# Designing a nanobody against a Bacteroidota host attachment protein

An asparagine on a helix of the target, a host attachment protein from Bacteroidota, sits where the nanobody's CDR1 and CDR3 loops meet, flanked by aromatic and acidic residues.

Target sequence, possibly a single domain: MKTTKKLGIWMDHSMAHLMEFTSKHFEIETIESKLNNQEKNTNSAKSENSNFSKEKKQLFDYYKKIGEAIKNYKRVILFGPTDAKIELFNFLSEDTRFLKIKFEIKDTDKMTENQQHSFVKEYFSRA

Starting nanobody: DVQLVESGGGLVQPGGSLRLSCAASGFTFNDYNMGWFRQAPGKEREFIGSIVRGTDNTFYAVSEKGRFTISRDNSKNTLYLQMNSLRPEDTAVYYCAAIRWRGRIITKYWGQGTLVTVSS

Co-folded model of the target and the binder:
């Protein structure tokens, strides 16, 4: 398909809502970071270094999964209330597969799902 | 150790221009994505733009296109932010940041900030 593929991503460090914009409707995918999952370190509950390393691996896996889901889009607007969107952009900048994607970033407050959908619709309808 | 020191902030009138500098030390400057952020009183920290490590490729937040320009001088380990057509809503503390993924680990360093006040 040779159409310009457009995607909005509302995200924070816990989850990303991927909203593919088409002329008909949104296709929506949710990717979770697993940071809130209670993946307990069994015999190392007091090991803060182990927990710290696990959190960093979980963020890496979260951003890697987002990257694989978006690699074929041409325009991506990243929005949301935390630094997660900046961390993702920096993550993707290390990989040549994403050089062809036009990324844009908008800092926003927390949003309901309806607000997220409206944002993406308006963003791609004007720009 | 790692230091990012912003400078060049101050009082400027609406419509004016200002250039901020960020002097970096304690790490290999060109190995990090370098960026500018700002925080107005009572607001969350806001991304302004960045320059991708090892390149001259810049990337700006949607709201800042056209007025702000990010550049760097690798020989001086210094990142710059040129701000034009300043408005009162640009009043904020401006922060420099260095961000890099090394394998599965993200490293972030922040400066202490420089205050920009836009007021007539």
């Amino acid at each position: 398909m040779k159409t310009t593929k457009k995607l909005g991503i509302w995200m924070d460090h816990s989850m990303a809502h991927l909203m593919e914009f088409t002329s008909k409707h949104f296709e929506i995918e949710t990717i979770e970071s697993k940071l809130n999952n209670q993946e307990k370190n069994t015999n190392s509950a007091k090991s803060e270094n182990s927990n710290f390393s696990k959190e960093k691996k979980q963020l890496f896996d979260y951003y890697k999964k987002i990257g694989e889901a978006i690699k074929n889009y041409k325009r991506v607007i990243l929005f949301g209330p935390t630094d997660a969107k900046i961390e993702l952009f920096n993550f993707l900048s290390e990989d040549t597969r994403f050089l062809k994607i036009k990324f844009e970033i908008k800092d926003t407050d927390k949003m309901t799902e309806n607000q997220q959908h409206s944002f993406v619709k308006e963003y791609f309808s004007r720009a | 150790d790692v230091q990012l020191v912003e400078s060049g902030g101050g009082l400027v009138q609406p419509g004016g221009s200002l250039r901020l500098s960020c002097a970096a030390s304690g790490f290999t400057f060109n190995d990090y994505n370098m960026g500018w952020f700002r925080q107005a009183p009572g607001k969350e920290r806001e991304f302004i733009g960045s320059i991708v490590r090892g390149t001259d490729n810049t990337f700006y937040a949607v709201s800042e296109k056209g007025r702000f320009t990010i550049s760097r001088d690798n020989s001086k380990n210094t990142l710059y932010l040129q701000m034009n057509s300043l408005r009162p809503e640009d009043t904020a503390v401006y922060y420099c940041a260095a961000i890099r993924w090394r394998g599965r680990i993200i490293t972030k360093y922040w400066g202490q900030g420089t205050l920009v006040t836009v007021s007539s």

All structures and binding effects here, however plausible, are computed rather than measured. Numbering is sequential along each chain and follows no antibody scheme.

## 1. I99M/I106Y

In CDR3, I99 touches that asparagine, target N90, and I106 rests on target E87. The mutant scores above the start and becomes the current lead. M99 still meets N90, while Y106 keeps E87 and also hydrogen-bonds to N90. Tyrosine's reach and hydroxyl may help, but neither substitution is tested alone.

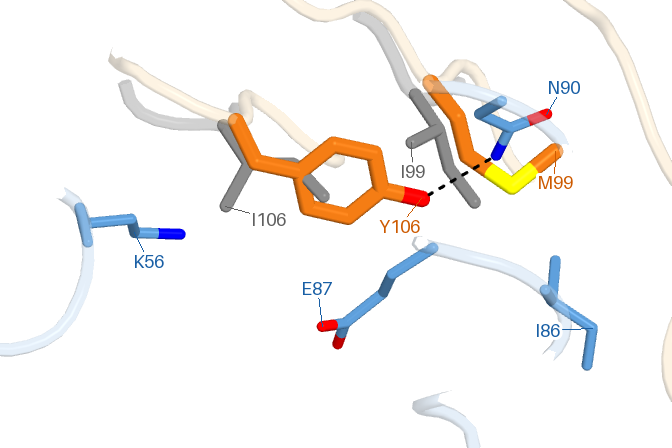
I99M/I106Y near target E87 and N90, with old side chains gray, new ones orange and target residues blue. Only one of the repeated predictions is pictured each time, with dashes for its possible hydrogen bonds; a bond that most other predictions lack is treated as absent in the text.

## 2. R104K

R104 in CDR3 lies against target F60. Lysine scores level with the current lead and is not kept. It touches the same ring, suggesting that either long, flexible side chain serves.

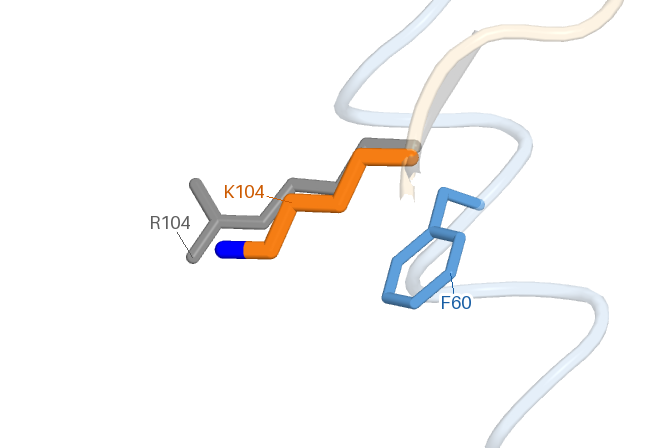
R104K beside target F60.

## 3. R104Y

The same arginine on target F60 now becomes aromatic. This is a better predicted binder and is carried forward. Y104 spans target K56, K57 and F60, and probably gains from broader packing or from removing a positive charge near lysines.

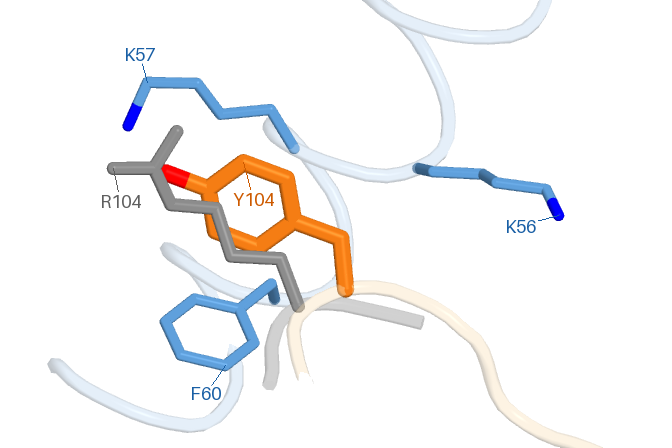
R104Y with target K56, K57 and F60.

## 4. F59M/K108H

F59 in CDR2 covers target F89, F103, E104 and I105, while K108 in CDR3 forms a salt bridge with target D83. The pair scores above the current lead and replaces it. M59 retains the hydrophobic partners but not E104, and H108 has no stable contact. Methionine may fit the patch more easily, though the contacts do not explain the gain.

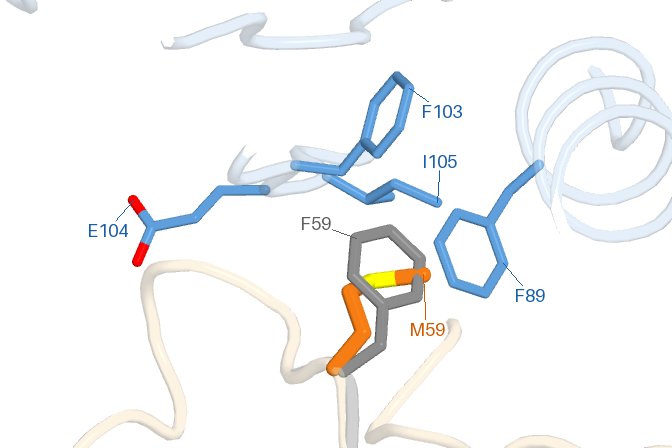
F59M among target F89, F103, E104 and I105.

## 5. Y106D

Binder Y106 touches target E87 and hydrogen-bonds to N90. Predicted binding is about unchanged with aspartate, so tyrosine stays. D106 forms a salt bridge with target K56, which may offset losing N90 and approaching the like-charged E87.

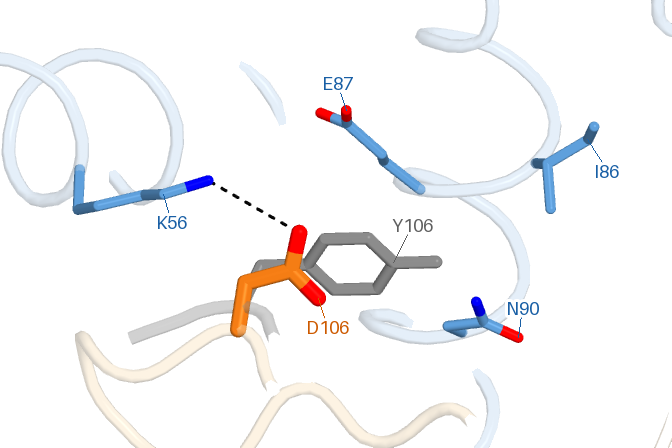
Y106D near target K56, E87 and N90.

## 6. S50G/W101Y

S50 in CDR2 grazes target F89. W101 in CDR3 nestles among target F60, Y63, N90 and F91 and hydrogen-bonds to the E87 backbone. The mutant ties with the current lead and is set aside. G50 has no lasting partner, but Y101 touches Y63, E87, N90 and F91, so a smaller aromatic ring appears adequate.

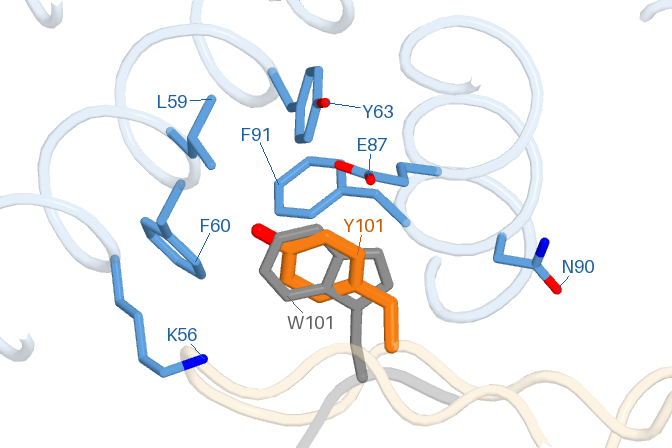
W101Y amid target F60, Y63, E87, N90 and F91.

## 7. Y104R/H108E

Binder Y104 lies across target K56, K57 and F60, whereas H108 has no stable partner. Together the substitutions give a better predicted binder, which becomes the current lead. R104 and E108 form backbone-to-backbone hydrogen bonds with target K56 and F52, respectively, and framework R45 gains hydrogen bonds to the target loop at K46, S47 and N49.

CDR3 seems now to pair with the target strand, which may outweigh placing R104 near target K57 and E108 near target E87. Since tyrosine beats arginine in mutant 3, the gain probably depends on E108 or on the combination.

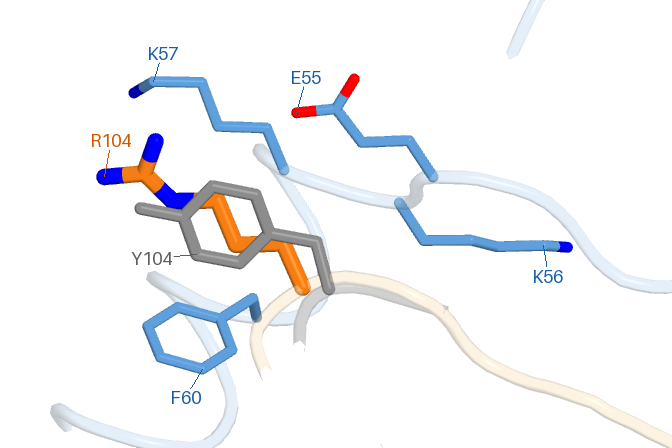
Y104R alongside target K56, K57 and F60.

## 8. I105G/T107S

In CDR3, I105 leans on target K54 and E55, and T107 hydrogen-bonds to target S53. The mutant scores below the current lead. Neither new residue holds a contact, and binder R45 releases the target loop. The larger, β-branched side chains plausibly support an extended backbone.

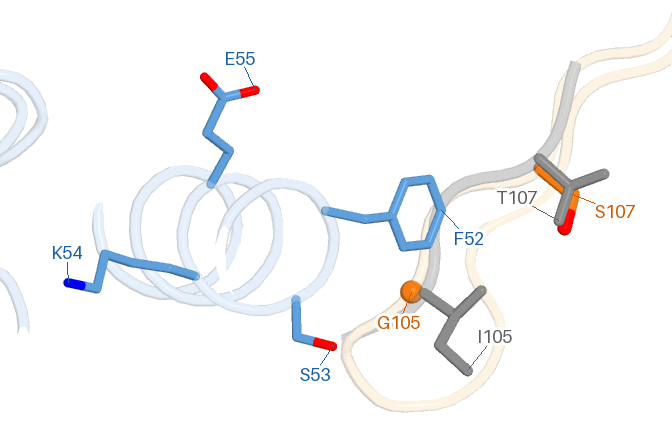
I105G/T107S facing target S53, K54 and E55.

## 9. I105G

Here only binder I105, which rests on target K54 and E55, changes. The result is a far poorer predicted binder. Glycine loses those contacts, and R45 again loses its loop bonds, so both packing and backbone stiffness probably matter. The contacts do not explain why the drop is smaller with T107S present.

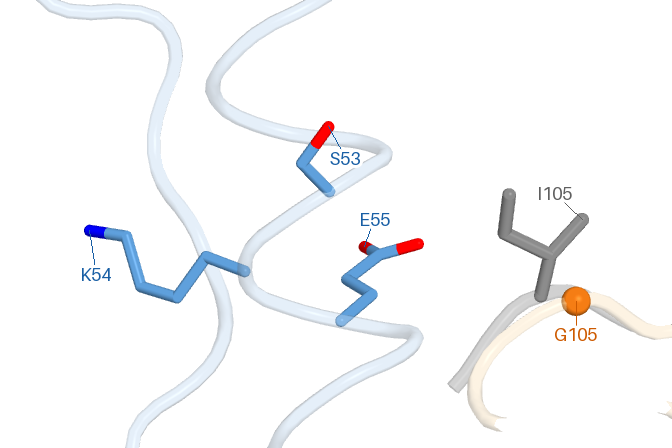
I105G opposite target S53, K54 and E55.

## 10. R104Y/Y106H

Binder R104 and Y106 make backbone hydrogen bonds with target K56 and K54, and Y106 also touches target F52, E87 and N90. This combination scores below the current lead. Y104 covers K56, K57 and F60, and H106 keeps E87 and N90, but both backbone bonds and the F52 contact disappear. The tyrosine that helps in mutant 3 may suit the paired strand less well, although histidine could equally be responsible.

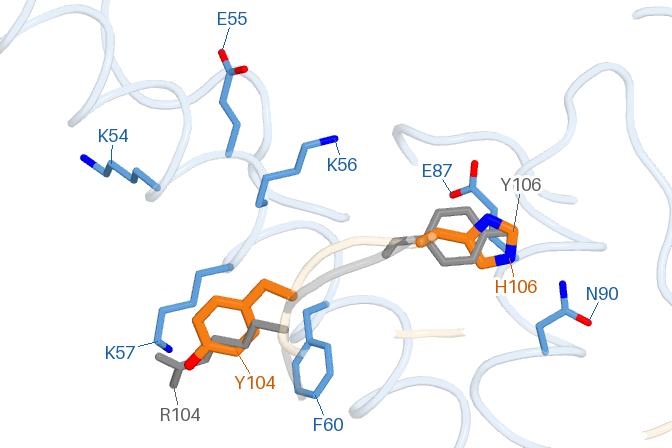
R104Y/Y106H with target K54, K56, F60, E87 and N90.

## 11. Y106W/E108K

Binder Y106 and E108 pair with the backbone of target K54 and F52. Replacing both yields a poorer predicted binder. W106 touches target E87 and N90, and K108 forms a salt bridge with target D83, but their backbone pairing is gone. The salt bridge apparently cannot compensate.

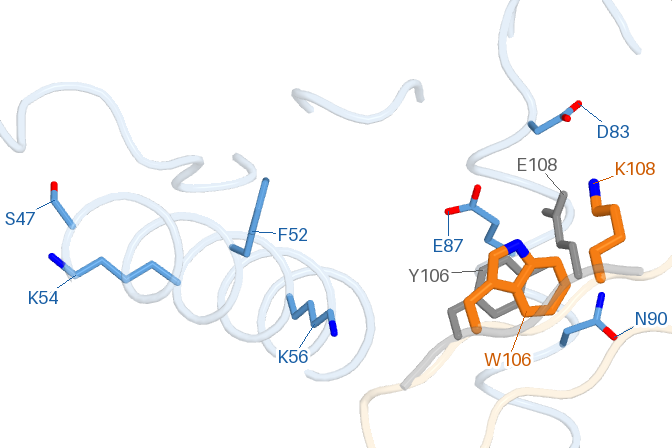
Y106W/E108K near target F52, K54, D83, E87 and N90.

## 12. R104G

Binder R104 bonds to the backbone of target K56 and lies over K57 and F60. With glycine, the design scores below the current lead. G104 only brushes K56 and F60, and the backbone bond is lost, suggesting that a side chain helps hold the main chain in place.

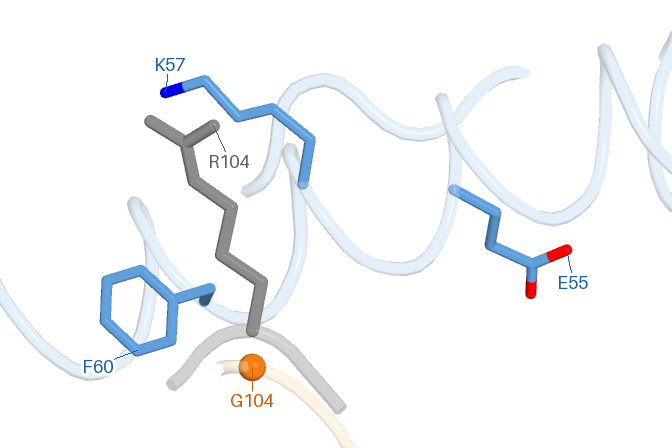
R104G beside target E55, K57 and F60.

## 13. V52S

V52 in CDR2 sits against target F89 and S93. Serine makes little predicted difference, and valine is retained. S52 scarcely reaches either residue, so this packing seems to contribute little.

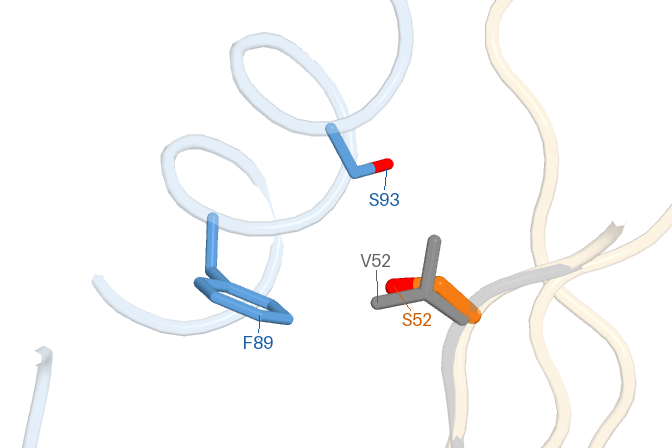
V52S next to target F89 and S93.

## 14. T107D/E108S

Binder T107 hydrogen-bonds to target S53, and E108 pairs with target F52. The mutant is a poorer predicted binder. Neither replacement keeps a stable contact, and R45 loses its loop bonds. This end of the strand pairing probably comes loose, through either substitution or both.

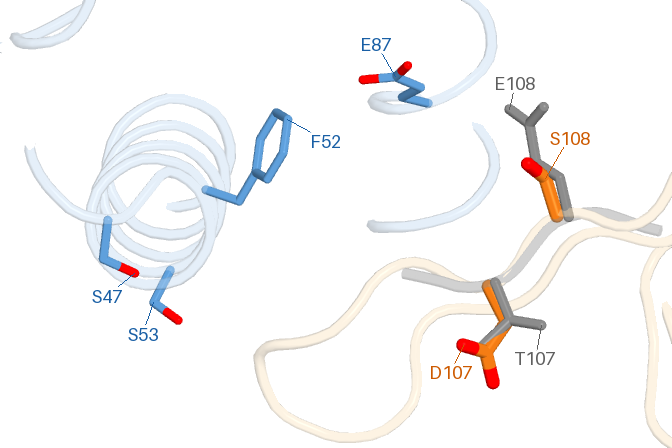
T107D/E108S near target S47, F52, S53 and E87.

## 15. G103L/R104Q

G103 in CDR3 skims target F60, while R104 engages target K56, K57 and F60. The mutant scores on a par with the current lead, which stays. Leucine adds little contact, and glutamine preserves both the backbone bond and the packing, so position 104 appears not to need a positive charge.

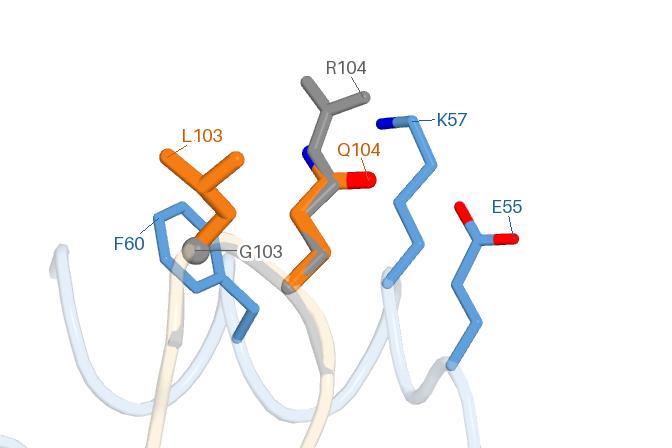
G103L/R104Q with target E55, K57 and F60.

## 16. N33H

N33 in CDR1 hydrogen-bonds to target N90 and S93. Histidine is a comparable predicted binder and is not adopted. It bonds instead to target E94 and the N90 backbone, apparently an even exchange.

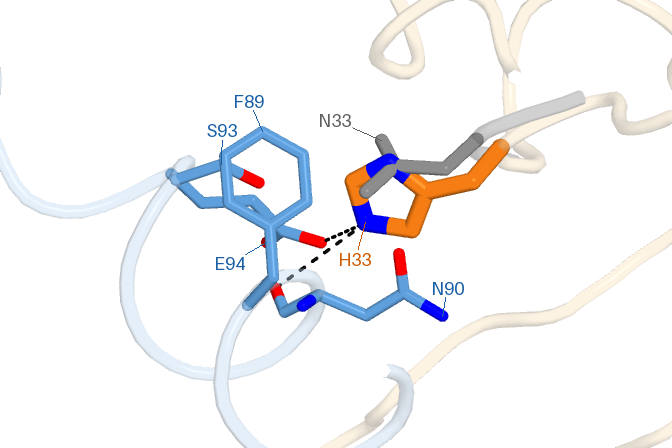
N33H near target N90, S93 and E94.

## What the target wants

The best design is mutant 7, which carries F59M/I99M/I106Y/K108E relative to the start and is a far better predicted binder.

Final sequence: DVQLVESGGGLVQPGGSLRLSCAASGFTFNDYNMGWFRQAPGKEREFIGSIVRGTDNTMYAVSEKGRFTISRDNSKNTLYLQMNSLRPEDTAVYYCAAMRWRGRIYTEYWGQGTLVTVSS

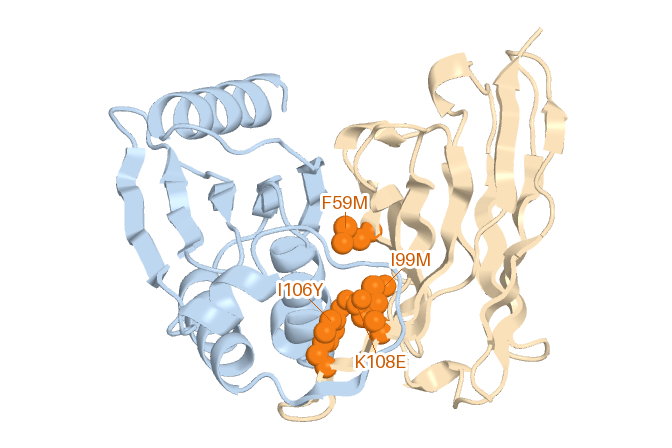
The final complex, with the target pale blue, the binder pale orange and side chains that differ from the start as orange spheres.

The predictions favor a CDR3 whose residues 104 to 108 run along target F52 to K56, backbone to backbone, with binder R45 holding the adjoining loop. They favor a long side chain at binder position 104, charged or not, isoleucine at 105, tyrosine at 106, threonine at 107 and glutamate at 108, though the last three are judged in this arrangement only through paired substitutions.

Elsewhere, the modelled interface places an aromatic residue at binder position 101 against target Y63, N90 and F91, and hydrophobic F37, F47 and M59 over target I86, F89, F103 and I105. Binder R45, R53 and K65 form salt bridges with target D83, E94 and E104, while binder positions 33, 50, 52 and 103 tolerate the changes tried. The predictions argue against glycine at 104 and especially at 105, and against giving up the backbone pairing for an isolated side-chain contact.